# Side-chain swaps in a minibinder against a Staphylococcaceae glutaredoxin

Target, a glutaredoxin from Staphylococcaceae: MLNLTYYTRDNCQLCNEGKLQIRLALSELRDNVVKLTEVNIDNDDELQEEYMVRIPVLSDGGNVIQEGILDFVTIYDYVKDNYR

Starting minibinder, 73 residues: GVHFRASSGIARELYAETRALLDEALAAGIISPREHYRFVLQLDDIAQHAKTAAEAEKLLRRYRRAVRKIRDQ

Predicted starting complex, target first:
């Protein structure tokens, strides 16, 4: 099971679009292949310092899969290549 | 221009300065056209959704700080 983190914030057009792309990619995978944790950066100064201009960011540990504009093909391919 | 949900003179100045910094970074080749598009959308999201002028000013100051770091790299 891959543990992916999605850095996001409220009222963010790209964040909403990215979440839809993630959901599309995950819909093509078996259950329990990915655990997605969403981390909202609002009200956390260190997270905003790191991510505010980069969001949304989809990562696997310290490895950024995509940021800004996400597409389901890249996400799906990453999971397929990295799932054990 | 951008439509502010709740504006002030300060918020509009912060927006304009930040937009100018992004345009300058694009012209200098520091950011790509794709990055510029992303950053302007995020800036516009702040203006269009902040519920109060105080919230807009707070978020725009944080965003401007992040954009200044990009310019200075």
């Amino acid at each position: 099971m891959l543990n992916l983190t999605y850095y996001t914030r409220d009222n963010c057009q790209l964040c909403n679009e990215g979440k839809l792309q993630i959901r599309l990619a995950l819909s093509e995978l078996r259950d329990n292949v990915v655990k997605l944790t969403e981390v909202n950066i609002d009200n956390d100064d260190e997270l905003q310092e790191e991510y505010m201009v980069r969001i949304p960011v989809l990562s696997d540990g310290g490895n950024v899969i995509q940021e800004g504009i996400l597409d389901f093909v890249t996400i799906y391919d990453y999971v397929k290549d990295n799932y054990r | 221009g951008v439509h502010f949900r709740a504006s002030s003179g300060i918020a509009r100045e912060l927006y304009a300065e930040t937009r100018a910094l992004l345009d300058e970074a694009l012209a200098a080749g520091i950011i790509s056209p794709r990055e510029h598009y992303r950053f302007v959308l995020q800036l516009d999201d702040i203006a269009q959704h902040a519920k109060t002028a105080a919230e807009a000013e707070k978020l725009l100051r944080r965003y401007r700080r992040a954009v200044r770091k990009i310019r200075d790299q």

The binder meets the target with helices 2 and 3. Along helix 2, binder R34, Y37 and R38 lie against target I69, while binder L41, D45 and H49 cover the target segment from N11 to L14. Binder F39, Y63 and I70 gather around a hydrophobic loop patch formed by target M52 and V53. On helix 3, binder R62, R65 and K69 face an acidic target helix carrying D45 and E49. Both chains have a D45 and an L14.

All structures and effects described here are predicted by computation, and none has been checked by experiment. Each trial makes one or two swaps in the binder and is compared with the parent sequence, the best design up to that point.

Trial 1. Y63L is disfavored by the calculation. The tyrosine on helix 3 rests against target M52 and V53, whereas leucine only grazes V53. Binder I46 gains contact with target M52 and binder K58 pairs with target D45, but binder Y37 and R38 lose their packing against target I69. The smaller side chain may leave the hydrophobic patch poorly covered in this background.

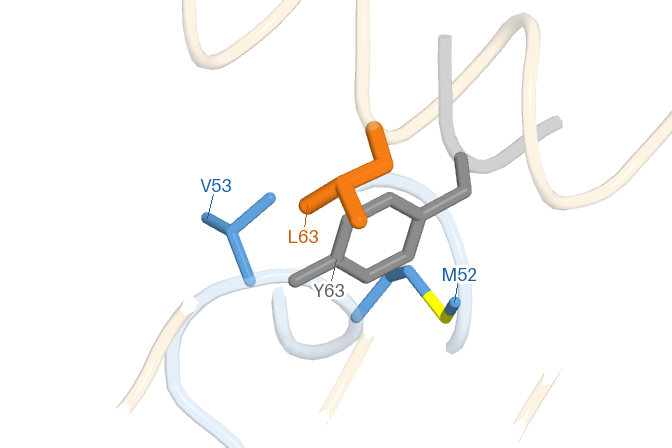
Y63L beside target M52 and V53, with the old side chain gray, the new one orange and target residues blue, as in all close-ups. Each close-up shows one of several predicted models, with close polar atoms joined by dashes; the text goes by what most predictions agree on, which may be fewer bonds.

Trial 2. D45I is predicted to destabilize the complex severely. Binder D45 sits against target C12 and hydrogen-bonds to the backbone of target Q13. Isoleucine has no side-chain oxygen to accept that bond, which probably explains why the variant cannot be placed reliably on the target.

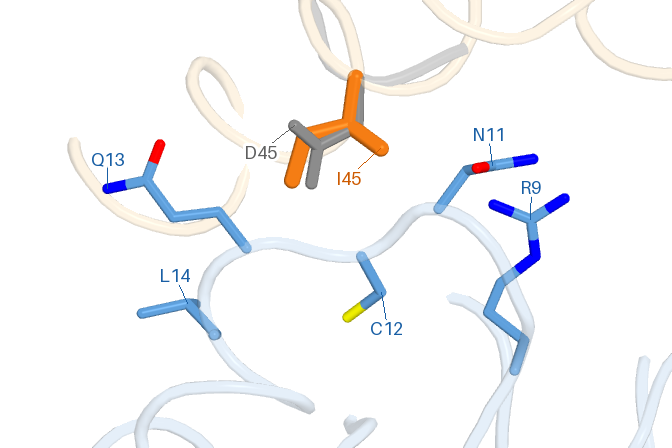
D45I overlaid on the parent pose, with target R9, N11, C12, Q13 and L14.

Trial 3. With R38H and Q42F together, the modelled interface deteriorates sharply. In the parent sequence, R38 touches target L14, G68 and I69, bonds to the R54 backbone and pairs with E67, while binder Q42 bonds to the backbone of target I55. No dependable binding geometry emerges for the variant. Two rigid rings may fit badly where flexible polar chains reach the target backbone, but their effects cannot be separated.

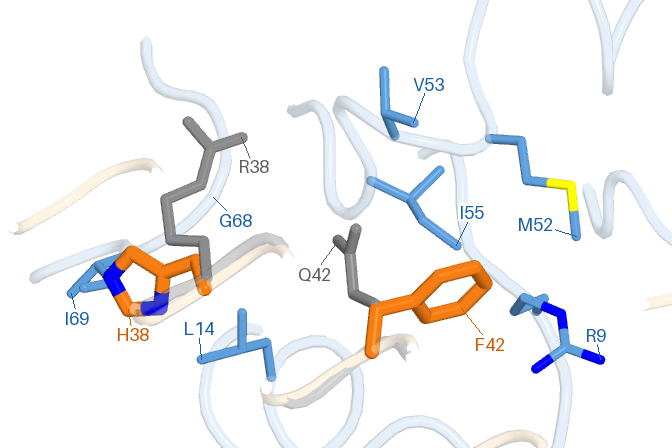
R38H and Q42F overlaid on the parent pose, with target residues including L14, V53, I55 and I69.

Trial 4. The pair R38Y and D45W underperforms in silico by a wide margin. Bulky aromatics replace the helix 2 residues that bond to the backbone at target R54 and Q13, and the binder's placement becomes uncertain. Crowding and lost hydrogen bonds are both plausible causes, and either swap could be responsible.

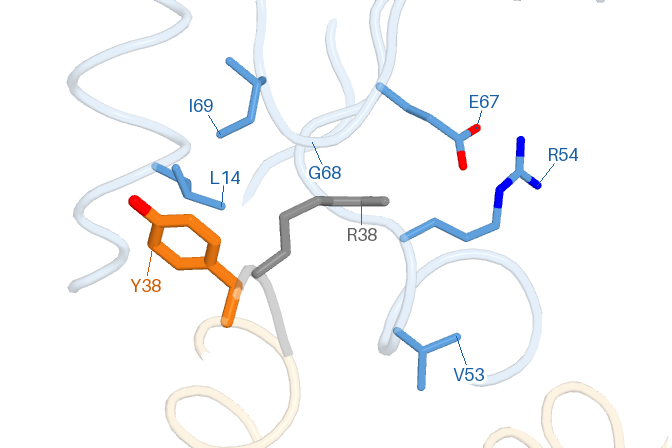
R38Y among target L14, V53, R54, E67, G68 and I69.

Trial 5. L41T is predicted to stabilize the complex. Leucine contacts only target L14, whereas threonine keeps that contact and adds target Q13. Binder Y37, one helical turn away, also gains a hydrogen bond to Q13. A smaller, polar side chain may accommodate the target glutamine better. L41T enters the parent sequence.

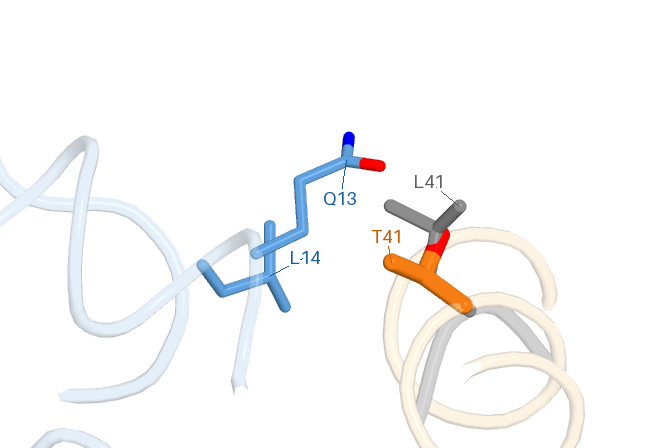
L41T next to target Q13 and L14.

Trial 6. Combining D45M with Y63M is expected to hurt greatly. Methionine cannot reproduce the aspartate's bond to the target Q13 backbone, nor does it offer a flat ring to target M52 and V53. The variant has no trustworthy docked structure. Losing binder D45 could suffice, as trial 2 suggests, so the effect of Y63M remains unknown.

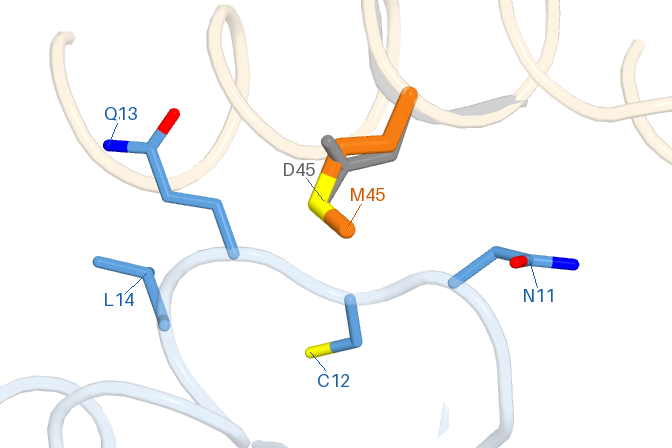
D45M overlaid on the parent pose, with target N11, C12, Q13 and L14.

Trial 7. Y63R is strongly disfavored by the calculation. A charged side chain replaces the ring covering target M52 and V53, and the model no longer settles on a binding mode. The likely cost is burying a charge against nonpolar side chains that cannot compensate for it.

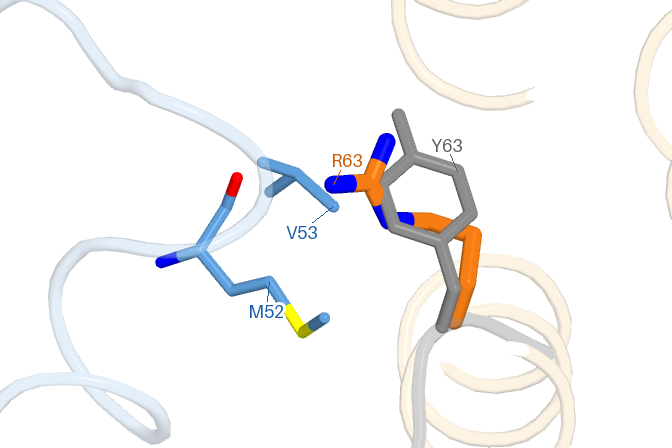
Y63R overlaid on the parent pose, with target M52 and V53.

Trial 8. F39L underperforms in silico. Leucine still lies against target V53, but neighboring binder R38 loses its salt bridge to target E67 and its contact with I69, and its backbone bond moves from target R54 to V53. A new bond from binder R34 to the target I69 backbone apparently does not offset this disturbance.

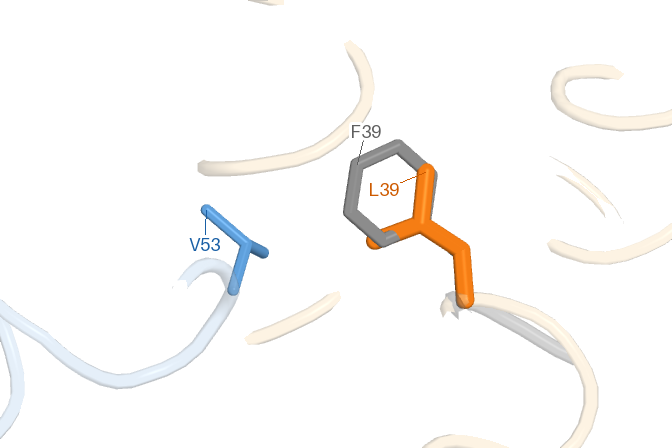
F39L beside target V53.

Trial 9. With F39M, the modelled interface deteriorates. Methionine makes only marginal contact with target V53, and binder R38 again leaves target I69 and trades the R54 backbone for that of V53. Taken with trial 8, this suggests that the phenylalanine helps position the adjacent arginine.

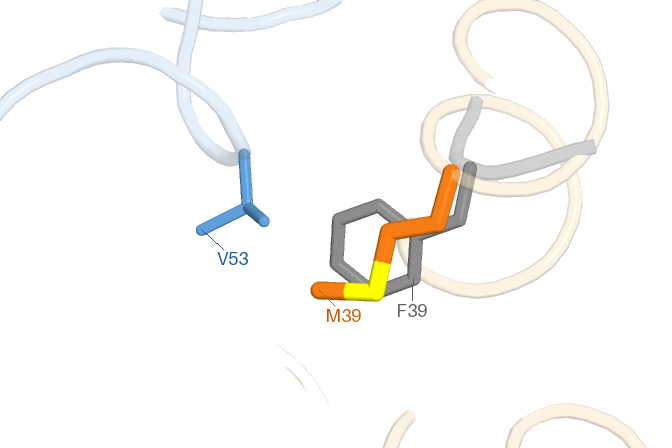
F39M beside target V53.

Trial 10. A66L is expected to help greatly. Alanine on helix 3 reaches only target V53, whereas leucine spans both M52 and V53, probably filling spare room over the hydrophobic patch. Target E49 also gains a salt bridge with binder R62 while losing the one with binder K69. A66L joins L41T in the parent sequence.

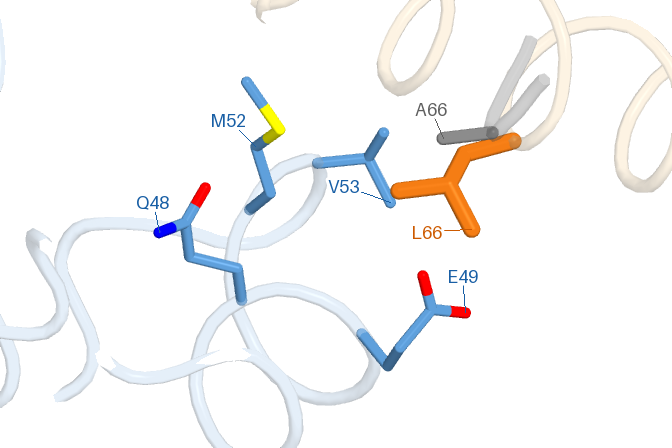
A66L with target Q48, E49, M52 and V53.

Trial 11. R62D is predicted to destabilize the complex substantially. Binder R62 forms salt bridges with target D45 and E49, hydrogen-bonds to target Q48 and lies along Q48 and M52. Aspartate is shorter and would bring a negative charge to this acidic surface, a likely reason why no credible arrangement of the complex is found.

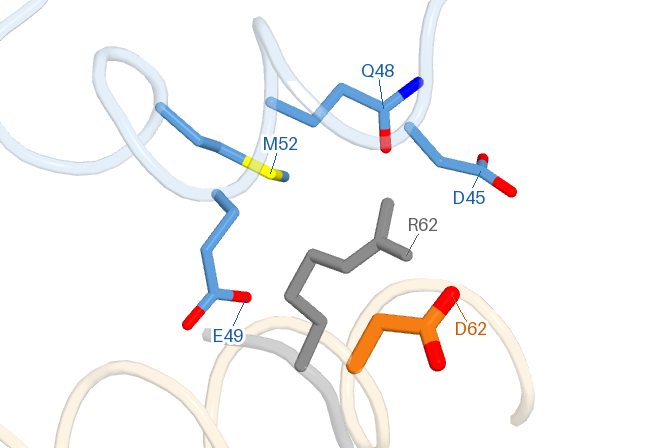
R62D with target D45, Q48, E49 and M52.

Trial 12. When R38Q and F39L are made together, the modelled interface improves. Glutamine keeps the contacts with target L14 and G68 and the bond to the R54 backbone, giving up E67 and I69. Leucine stays against target V53, and binder Q42 shifts from target V53 to I55. F39L alone is unfavorable in trial 8, so glutamine may depend less on the neighboring ring than arginine does. However, A66L is now present too, and neither swap can take sole credit. Both are carried forward.

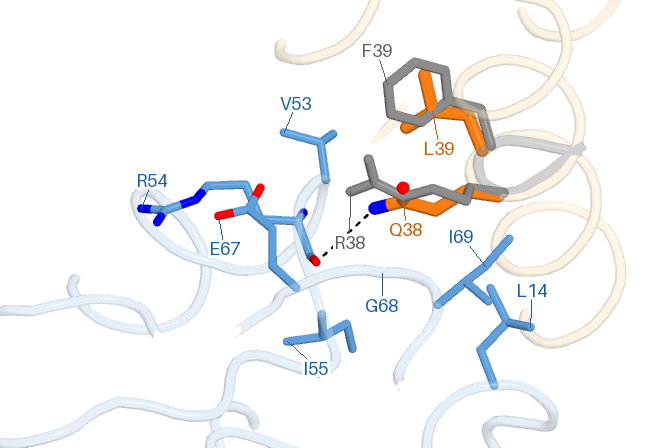
R38Q and F39L with target L14, V53, R54, I55, E67, G68 and I69.

Trial 13. V67L is expected to hurt. Leucine turns a glancing contact between helix 3 and target V53 into full packing, and binder Q42 returns to V53, but binder Q38 loses its bond to the target R54 backbone. Extra bulk here may displace a loop that is already well enclosed.

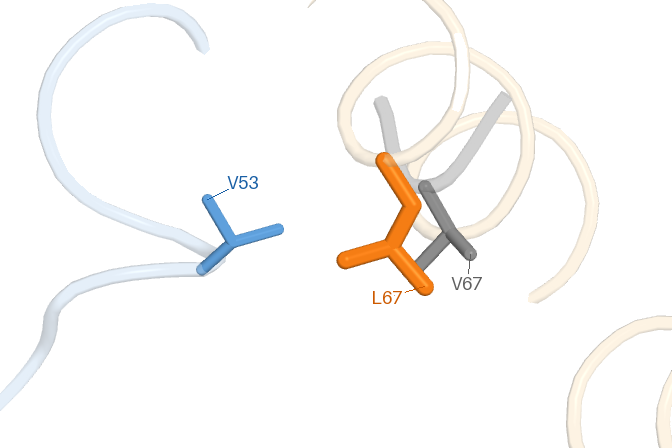
V67L beside target V53.

Trial 14. R34P with Y63F is disfavored by the calculation. Proline loses the arginine's packing and backbone hydrogen bond at target I69, and the binder docks differently, with its F63 against target L24 and F72 instead of M52 and V53. Proline may distort helix 2, although this trial does not isolate it.

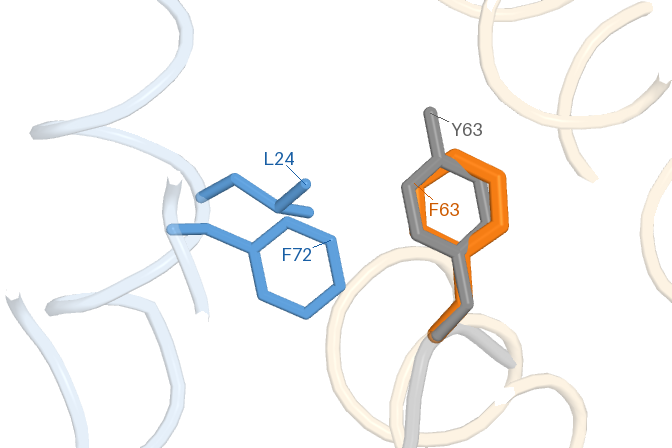
Y63F with target L24 and F72, the parent binder overlaid on the variant's pose.

Trial 15. D45V underperforms badly in silico. The binder aspartate here touches target N11 and C12 and bonds to the Q13 backbone, and with valine the complex cannot be modelled with confidence. The gains made elsewhere apparently do not replace this polar anchor.

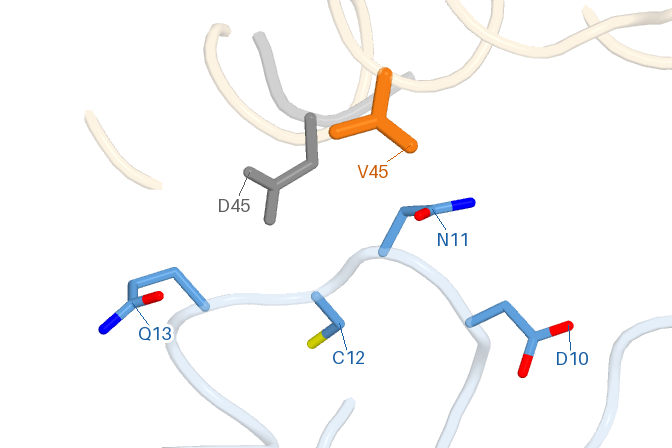
D45V with target D10, N11, C12 and Q13.

Trial 16. The combination of A25M and E35R is favored by the calculation. Position 25 on helix 1 has no lasting target contact before or after, and the new arginine on helix 2 only brushes target V53. Binder L59 and R62 lose contact with target M52. These contacts do not explain the gain, though a more positive binder may suit the acidic target. Both swaps pass into the parent sequence.

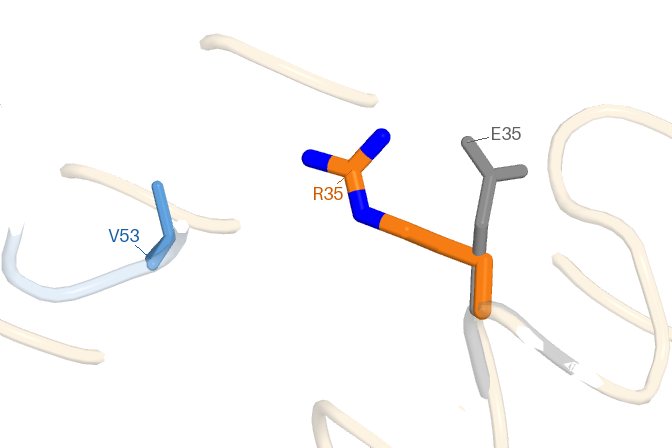
E35R near target V53.

Trial 17. R34Q leaves the predicted stability of the complex about the same. Glutamine gives up both the packing and the backbone bond at target I69, which suggests that these contacts contribute little. The parent sequence keeps R34.

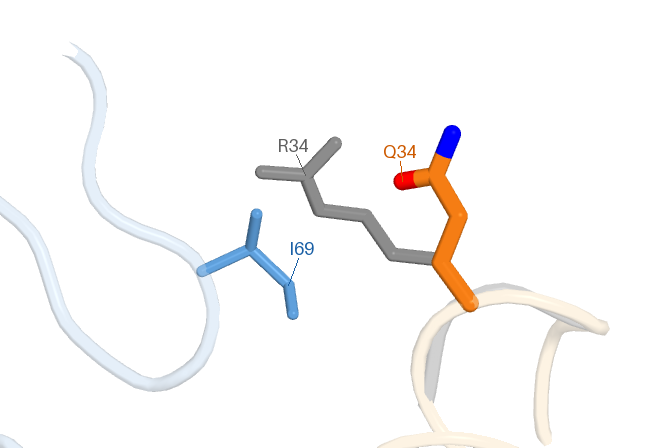
R34Q near target I69.

Trial 18. Y63L, made on the current parent sequence, is neutral in silico. Leucine only skims target M52 and V53, but binder Q38 gains backbone bonds to target V53 and I55, and binder Q42 trades its I55 contact for a bond to the target M52 backbone. These bonds, or coverage of the patch by binder L66, may explain the contrast with trial 1. The swap is not retained.

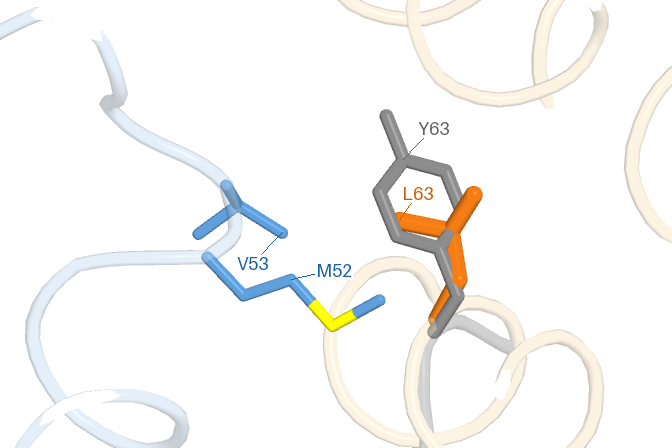
Y63L beside target M52 and V53.

Trial 19. L14I and Y63F together make no appreciable difference to the calculation. Binder position 14, on helix 1, makes no steady contact with the target in either form. Phenylalanine covers target M52 and V53 as tyrosine does, and binder L59 and R62 regain contact with M52. The tyrosine hydroxyl thus seems dispensable, which points toward proline as the problem in trial 14. The parent sequence stands.

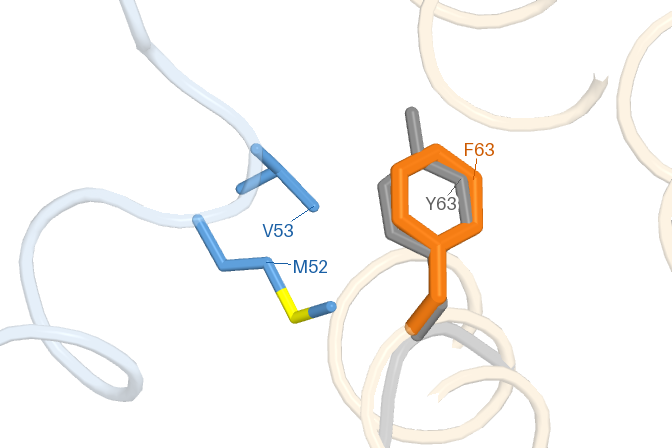
Y63F beside target M52 and V53.

The best design overall carries A25M, E35R, R38Q, F39L, L41T and A66L, and it far outperforms the starting design in silico.

Final sequence: GVHFRASSGIARELYAETRALLDEMLAAGIISPRRHYQLVTQLDDIAQHAKTAAEAEKLLRRYRRLVRKIRDQ

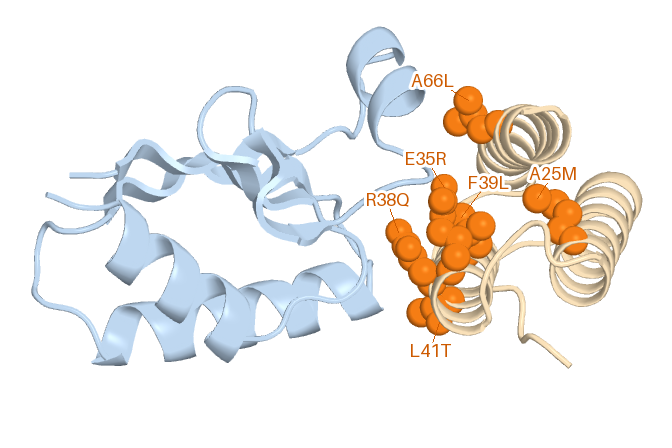
The whole final complex, with the target pale blue, the binder pale orange and side chains that differ from the start shown as orange spheres.

Against this target, the predictions favor a binder that encloses target M52 and V53 in hydrophobic side chains and flanks them with polar contacts. Binder L39, I46, Y63, L66 and I70 supply the enclosure, with leucine at 66 giving the largest predicted gain. Position 63 suits an aromatic ring and tolerates leucine only in the later background. Position 39 depends on its surroundings: phenylalanine is preferred beside R38, while leucine serves beside Q38 with L66 present.

On helix 2, the calculation favors aspartate at binder position 45 for the target Q13 backbone and a small polar threonine at 41 beside target Q13 and L14. Glutamines at 38 and 42 fit along target R54 and I55. On helix 3, it favors arginine at 62, facing target D45 and E49. The changes to avoid, on these predictions, are hydrophobic replacements for binder D45, a negative charge at 62, arginine at 63, extra bulk at 67, rings at both 38 and 42, and probably proline at 34.